# Mutations in a nanobody designed against a DUF3833 family protein

The target is a DUF3833 family protein from Nitrosococcus.

Target sequence: MSMRHTFLFESAVWEAAGTFFDATGHALQLEGETRVTHTTRGWRNEGRMRVLSEPPLVIENRYDIIPFAPGRDTTSWVSVNPVLGKLSGRFVLVGEMILSLFESEKGEHKGMEVLVKQNDESYLGRGALLARGGKVSSWSITLKRQREV

Starting nanobody, numbered sequentially along the chain: EVQLVESGGGLVQPGGSLRLSCAASRFSFSLLAMYWVRQAPGKGLEWVSEIWPNGGNTKYPDSVKGRFTISRDNAKNTLYLQMNSLRPEDTAVYYCAAGLVIIFFTFNYVSPKYRGQGTLVTVSS

Structure prediction before any mutation:
């Protein structure tokens, strides 16, 4: 099992597909892509996906990552979310897993995502977002690397 | 498109109580953030309460905090507003409003708010 990661660590585009579950467990399919870019100011992930409802909905995200320092297995990221406000999180490397733990600025929403490396071109992801009152959403996705930068 | 129908308005004396209801249809209720807004005679719309899809994150402005309670029954696709200790200045047309909210990880979608036709609440001696 490789301790090297490719997602986030390399500039690349990843095809994303999977299932979104709402607060009551109703499922909607997701498909789209996300792009990891390394710049002089840090790392960025930008995603665009369709939720396959009727009609389909387009959703987007962006988060900025402080690159992992040499020898470190944790780092921080931030995102500005129009609904949740500022989100702050950490990536933690644990073997073949990239863990992300995050919360809104006042801690009203908390979430996690785990990405499990399958090979250099594929990850499986699962996560949930919680708030007062219980689950807001959960998801199960696959990331597959595309051949371009 | 979401359809919203309010009910439960009427004439009530100061200090009284009313419970408003809002029935939602034509979209999954569990994806909707729900709101109450009101419009007093000659005034603009005033936000009255907010509740998130999971029944949490209730919010109120100071003008109604402690007197009004928003709640939802996701099994019945219904939003409620319990109004206690009513005052003459609470007289308004009350509207149910909803916005589609999809949030997972850092992704989100927020639709424009949909609004019903309103129900009149009159607080008067």
């Amino acid at each position: 099992m490789s301790m090297r990661h490719t997602f986030l660590f390399e500039s690349a585009v990843w095809e994303a597909a999977g299932t979104f579950f709402d607060a009551t467990g109703h499922a909607l399919q997701l498909e789209g892509e996300t792009r990891v870019t390394h710049t002089t100011r840090g790392w960025r992930n930008e995603g665009r996906m369709r939720v396959l409802s009727e009609p389909p909905l387009v959703i987007e995200n962006r988060y900025d990552i402080i690159p992992f320092a040499p020898g470190r297995d944790t780092t921080s990221w931030v995102s500005v979310n129009p609904v949740l406000g500022k989100l702050s999180g950490r990536f933690v490397l644990v073997g073949e897993m990239i863990l992300s733990l995050f919360e809104s600025e006042k801690g009203e929403h908390k979430g996690m995502e785990v990405l499990v490396k399958q090979n250099d071109e594929s990850y499986l992801g699962r996560g949930a977002l919680l708030a007062r009152g219980g689950k807001v959403s959960s998801w199960s996705i696959t990331l597959k690397r595309q051949r371009e930068v | 498109e979401v359809q919203l129908v309010e009910s439960g308005g009427g004439l009530v004396q100061p200090g009284g109580s009313l419970r408003l209801s809002c029935a939602a249809s034509r979209f999954s209720f569990s994806l909707l953030a729900m709101y109450w807004v009101r419009q007093a005679p000659g005034k603009g719309l005033e936000w009255v309460s907010e509740i998130w899809p999971n029944g949490g994150n209730t919010k109120y402005p100071d003008s109604v905090k402690g007197r009004f309670t928003i709640s939802r029954d996701n099994a019945k696709n219904t939003l409620y507003l319990q109004m206690n200790s009513l005052r003459p200045e609470d007289t308004a047309v009350y509207y149910c409003a909803a916005g589609l909210v999809i949030i997972f990880f850092t992704f989100n979608y927020v639709s424009p708010k949909y609004r019903g036709q309103g129900t009149l609440v009159t607080v008067s001696s």

All structures and changes in binding described here come from computation, not measurement.

## F104Y

If the binder takes on F104Y, its engagement with the target will likely be impaired. In the starting design, CDR3 residue Phe104 sits among the target's Phe20, Leu30, Met49, Ile59 and Trp139. The mutant has no reliable modelled pose, but a reasonable inference is that tyrosine's hydroxyl is costly to bury in such nonpolar surroundings. The starting design remains the current lead.

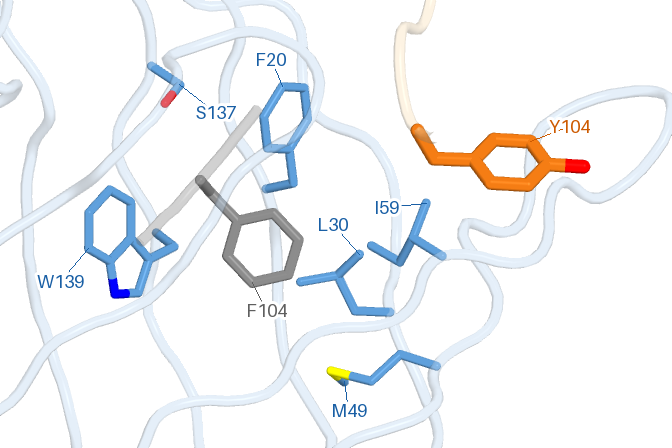
F104Y overlaid on the earlier pose, with the old side chain in gray, the new one in orange and target residues including Phe20, Met49 and Trp139 in blue. Throughout, dashed lines are the polar contacts of just the one model drawn; the description keeps to bonds found in a majority of the models.

## W52F

Introduce W52F and what you get is a predicted decline in binding. Trp52, in CDR2, rests against the target's Val83, Leu84 and His109. Phenylalanine is still aromatic, but its smaller ring may not span this patch. The mutant's placement is too uncertain to confirm that, and Trp52 stays.

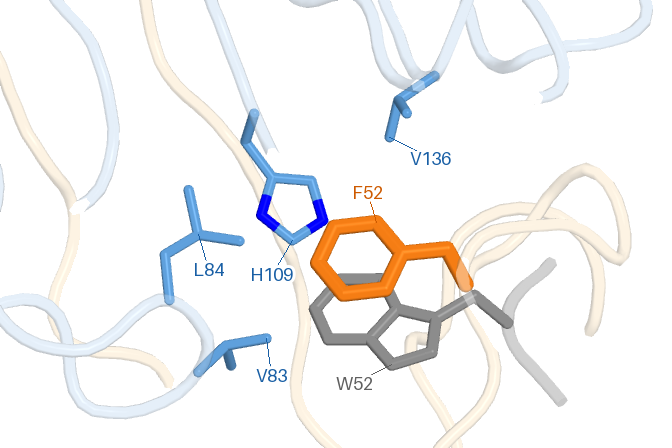
W52F beside target residues Val83, Leu84, His109 and Val136.

## W52S

If the current lead is edited by W52S, it is expected to bind less strongly. Serine is short and polar, offering little to replace tryptophan's contact with the target's Val83, Leu84 and His109, and no dependable pose emerges. Both replacements suggest that this position benefits from a broad ring, so the lead is unchanged.

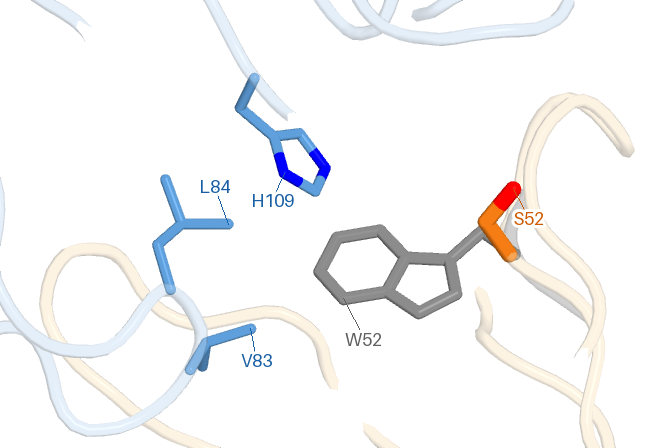
W52S overlaid on the earlier pose, with target residues Val83, Leu84 and His109.

## T106Q

Adding T106Q to the binder should make binding weaker. Thr106, in CDR3, hydrogen-bonds to the target's Asn61 and fits against Tyr63, Trp77 and Ser79. Glutamine can also form hydrogen bonds, but it may be too long for this space. The mutant cannot be placed with confidence, and Thr106 is kept.

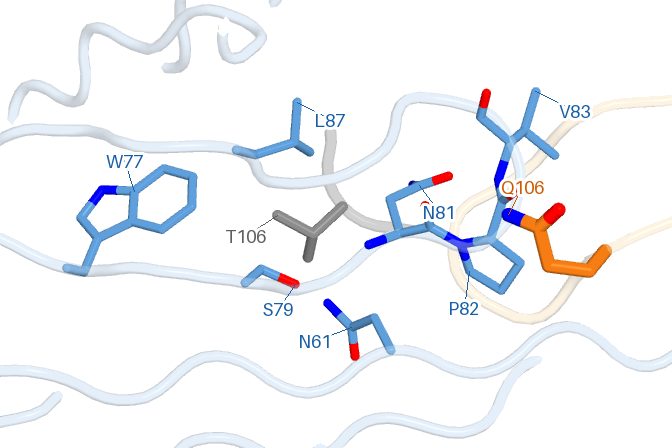
T106Q overlaid on the earlier pose, near target residues Asn61, Trp77, Ser79 and Asn81.

## N57D

N57D is a predicted gain for binding. Asn57, in CDR2, only grazes the target's His109, Ala131 and Arg132. Aspartate settles against target Ala131 and Gly133 and hydrogen-bonds to the backbone of Arg132 and Gly133, while the binder's Trp52 picks up contact with target Val136.

Aspartate is about the size of asparagine, but both of its side-chain oxygens accept hydrogen bonds, which probably suits the backbone NH groups of this target loop. This mutant becomes the current lead.

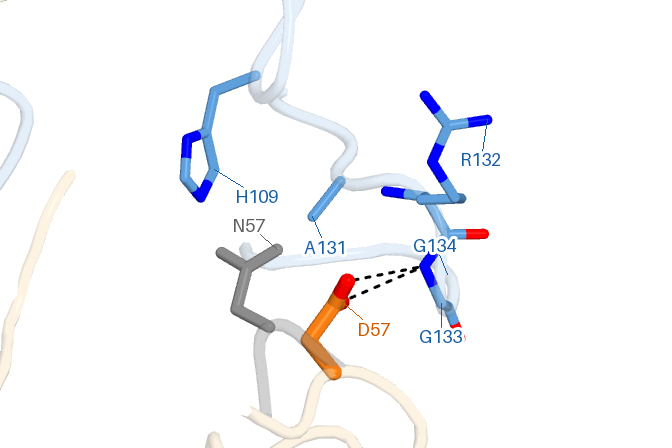
N57D with target residues His109, Ala131, Arg132, Gly133 and Gly134.

## F104R

Try F104R, and modelled binding drops sharply. In the current lead, Phe104 lies against the target's Phe20, Leu30, Ile59 and Trp139. Arginine would bring a positive charge among side chains that cannot balance it, a likely reason that no convincing complex is found. The mutation is dropped.

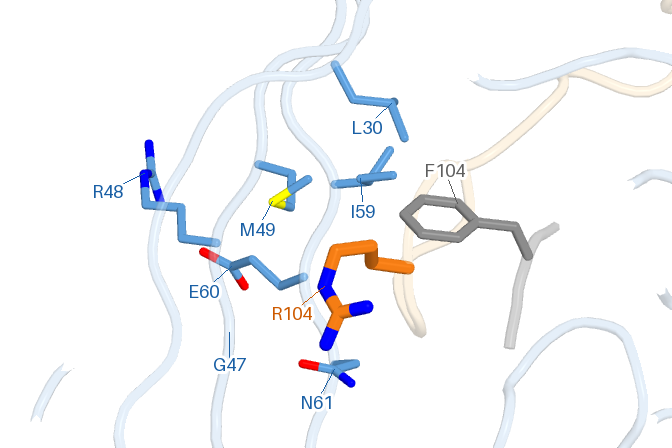
F104R overlaid on the earlier pose, near target residues Leu30, Met49, Ile59 and Asn61.

## F104Y on the N57D background

If the current lead takes on F104Y, its engagement with the target will likely be severely impaired. Phe104's packing against target Phe20, Leu30, Ile59 and Trp139 again gives way to an uncertain pose. The hydrogen bonds from the binder's Asp57 apparently cannot make up for a hydroxyl in this pocket, and Phe104 stays.

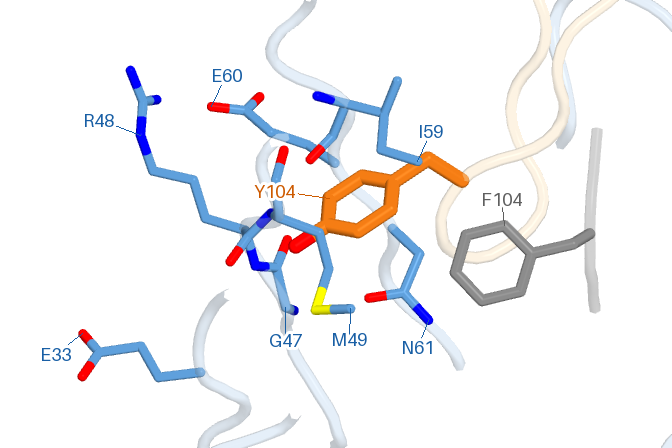
F104Y overlaid on the earlier pose, near target residues Glu33, Met49, Ile59 and Asn61.

## N108S

Introduce N108S and the computed result is an improvement in binding. Asn108, in CDR3, leans on the target's Asn81 and Pro82. Serine instead hydrogen-bonds to Asn81 and touches Val83. Nearby, the binder's Thr106 gains a backbone hydrogen bond to target Asn81 and contact with Leu87, although binder Asp57 loses its bond to the backbone of target Arg132.

The shorter polar side chain may let this stretch of CDR3 sit closer to the target. The current lead now carries N57D and N108S.

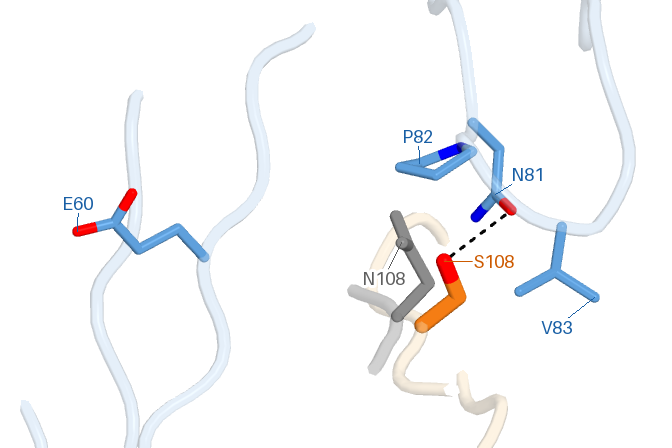
N108S with target residues Glu60, Asn81, Pro82 and Val83.

## P53Y

If this binder is edited by P53Y, it is predicted to bind much less strongly. Pro53, in CDR2, only brushes the target's Ala23, whereas tyrosine packs against both Ala23 and Val136. Binder Ile102 also gains contact with target Leu57, but binder Asp57 loses its hydrogen bond to the backbone of target Gly133.

These contacts alone do not explain so large a loss. Proline restricts the backbone and may hold CDR2 in a useful shape, which added packing would not replace. Pro53 is retained.

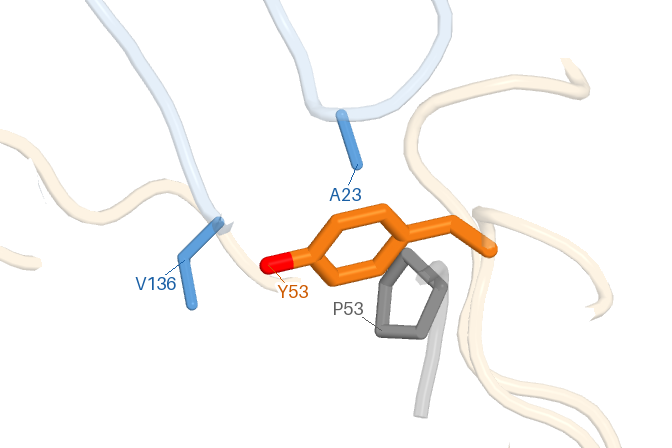
P53Y beside target residues Ala23 and Val136.

## D57L, I103L and F105M

Adding D57L, I103L and F105M together should make binding much weaker. In the current lead, Asp57 bonds to the backbone of target Gly133. In CDR3, Ile103 contacts the target's Val83, Leu84 and Leu129 and makes a backbone hydrogen bond to Ser137, while Phe105 nestles among the target's Tyr63, Trp77, Phe102, Glu113 and Trp139.

The mutant gives up a hydrogen-bond acceptor, moves a side-chain branch and loses an aromatic ring. With no trustworthy pose and all three changes made at once, the blame cannot be divided. None is kept.

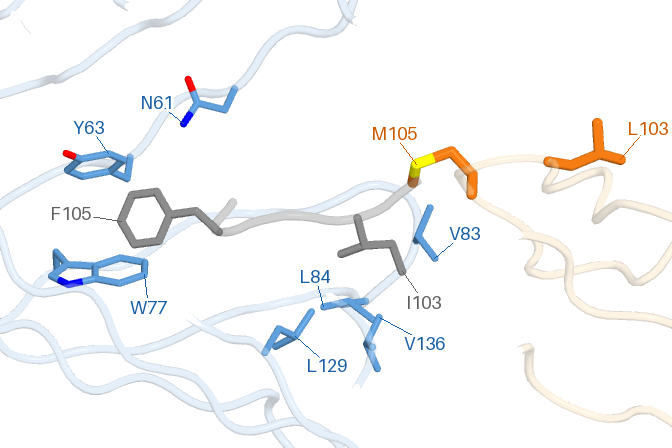
F105M and I103L overlaid on the earlier pose, near target residues Tyr63, Trp77, Val83, Leu84 and Leu129.

## D57T, F105D and S108V

The combination of D57T, F105D and S108V is a large predicted loss for binding, and its bound arrangement is unresolved. Threonine may not reach the backbone of target Gly133 as Asp57 does. Aspartate at 105 puts a negative charge where a ring met the target's aromatic residues and the acidic Glu113. Valine lacks the hydroxyl that Ser108 can offer target Asn81. Any of these could contribute, and the current lead stands.

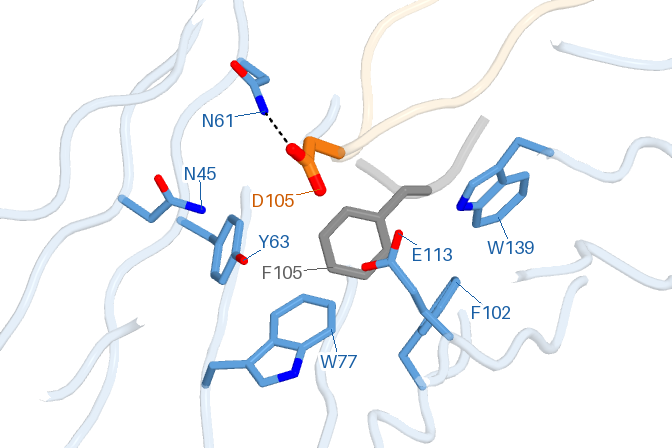
F105D among target residues Tyr63, Trp77, Phe102, Glu113 and Trp139.

## F107G

Try F107G, and binding falls steeply, according to the model. Phe107, in CDR3, lies across the target's strands at Gly47, Met49, Ile59, Glu60 and Asn61. Glycine removes the whole side chain and makes the backbone more flexible, and either effect could explain why the mutant finds no clear pose. Phe107 stays.

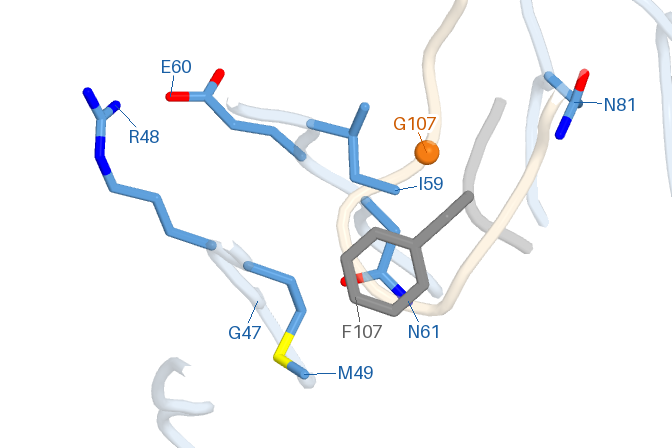
F107G overlaid on the earlier pose, near target residues Gly47, Met49, Ile59 and Asn61.

## G99K, V101I and F104L

If the binder takes on G99K, V101I and F104L, its engagement with the target will likely be enhanced. All three lie in CDR3. Position 99 makes no lasting target contact before or after, and Ile101 just reaches target Val83, where valine had no steady contact. Leu104 keeps the packing against target Phe20, Ile59 and Trp139 and exchanges Leu30 for Met49.

Elsewhere, binder Ile102 gains contact with target Leu57 and Ile59, and binder Asp57 recovers its bond to the backbone of target Arg132, while binder Thr106 loses touch with target Leu87. Unlike tyrosine and arginine, leucine is wholly nonpolar, which probably explains why the pocket accommodates it. The gain cannot be assigned to any one mutation, however, and all three pass into the current lead.

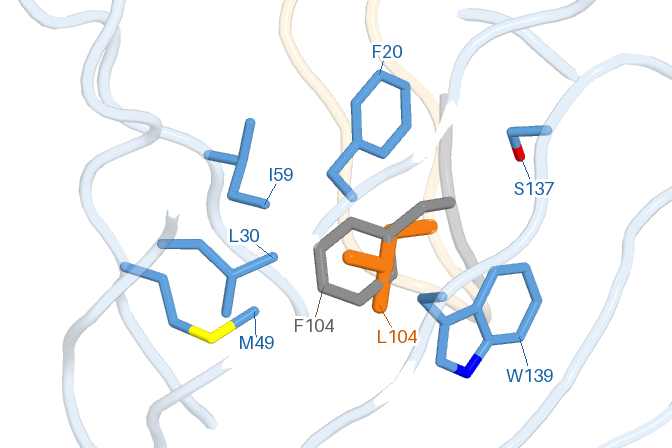
F104L among target residues Phe20, Leu30, Met49, Ile59 and Trp139.

## F107L, S108L and Y109W

Introduce F107L, S108L and Y109W and what you get is a steep decline in predicted binding. In the current lead, Phe107 covers target residues Gly47 to Met49 and Ile59 to Asn61. Ser108 hydrogen-bonds to target Asn81 and pairs backbone to backbone with Glu60, and Tyr109 rests on target Leu57.

No reliable pose is obtained for the mutant. Losing the flat ring at 107, losing the hydroxyl at 108 or adding bulk at 108 and 109 could each disturb this part of CDR3. The set is discarded.

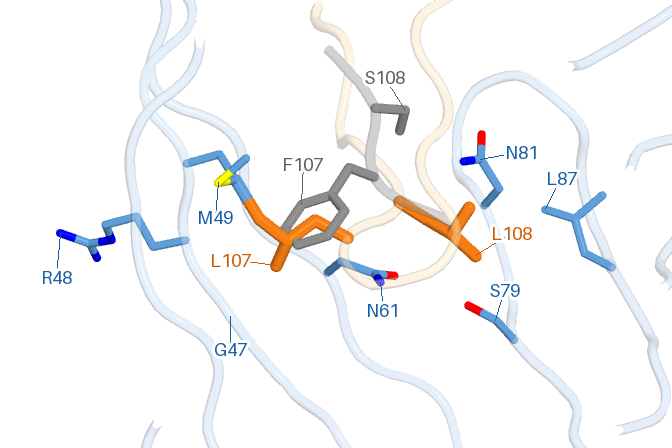
F107L and S108L near target residues Gly47, Met49, Asn61 and Asn81.

## F107H

If the current lead is edited by F107H, it is expected to bind less strongly. Histidine keeps Phe107's contacts with target Met49, Ile59, Glu60 and Asn61 and adds a hydrogen bond to Asn61, but no longer reaches Gly47 or Arg48. Broad nonpolar coverage seems to be worth more here than the new polar bond, and Phe107 is kept.

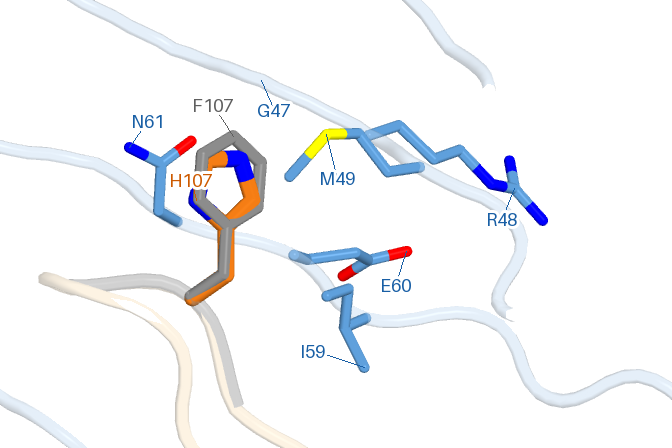
F107H with target residues Gly47, Arg48, Met49, Ile59, Glu60 and Asn61.

## D57G

Adding D57G to the binder should make binding weaker. Asp57's hydrogen bonds to the backbone of target Arg132 and Gly133 disappear, and glycine scarcely reaches Arg132. Binder Trp52 also loses contact with target Val136.

In return, binder Asn54 bonds to the backbone of target Arg132, and binder Ile101 and Leu104 pack against target Val83 and Leu30, respectively. These gains apparently fall short of replacing the carboxylate, so Asp57 stays.

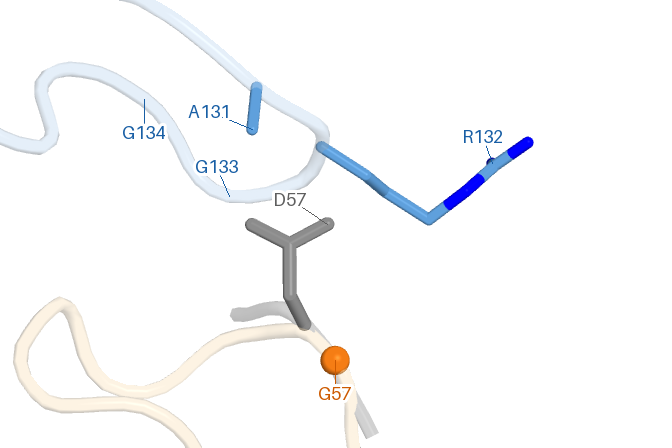
D57G beside target residues Ala131, Arg132, Gly133 and Gly134.

## The final design

The best design in the series carries N57D, G99K, V101I, F104L and N108S. It is predicted to bind far better than the starting nanobody, with moderate confidence in the modelled interface.

Final sequence: EVQLVESGGGLVQPGGSLRLSCAASRFSFSLLAMYWVRQAPGKGLEWVSEIWPNGGDTKYPDSVKGRFTISRDNAKNTLYLQMNSLRPEDTAVYYCAAKLIIILFTFSYVSPKYRGQGTLVTVSS

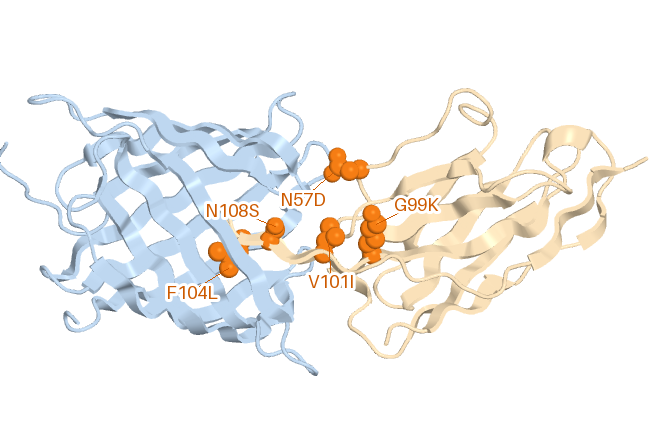
The whole final complex, with the target in pale blue, the binder in pale orange and the side chains that differ from the start as orange spheres.

## What this target wants from a binder

The predictions favor a largely hydrophobic CDR3 spread over the target's strands. Binder position 104 suits a nonpolar side chain, leucine or phenylalanine, against target Phe20, Ile59 and Trp139, and position 107 does best with phenylalanine. The binder's Ile102, Ile103 and Phe105 complete this surface, although none is varied alone. Between the large side chains, small hydroxyl-bearing residues are favored, with Thr106 and Ser108 bonding to the target's Asn61 and Asn81.

In CDR2, the predictions favor tryptophan at 52 against target Leu84 and His109, proline at 53, and aspartate at 57 facing the backbone of target Arg132 and Gly133. They argue against a hydroxyl or positive charge at binder position 104, smaller side chains at 52 or 107, a longer one at 106, a bulky ring at 53 and loss of the carboxylate at 57.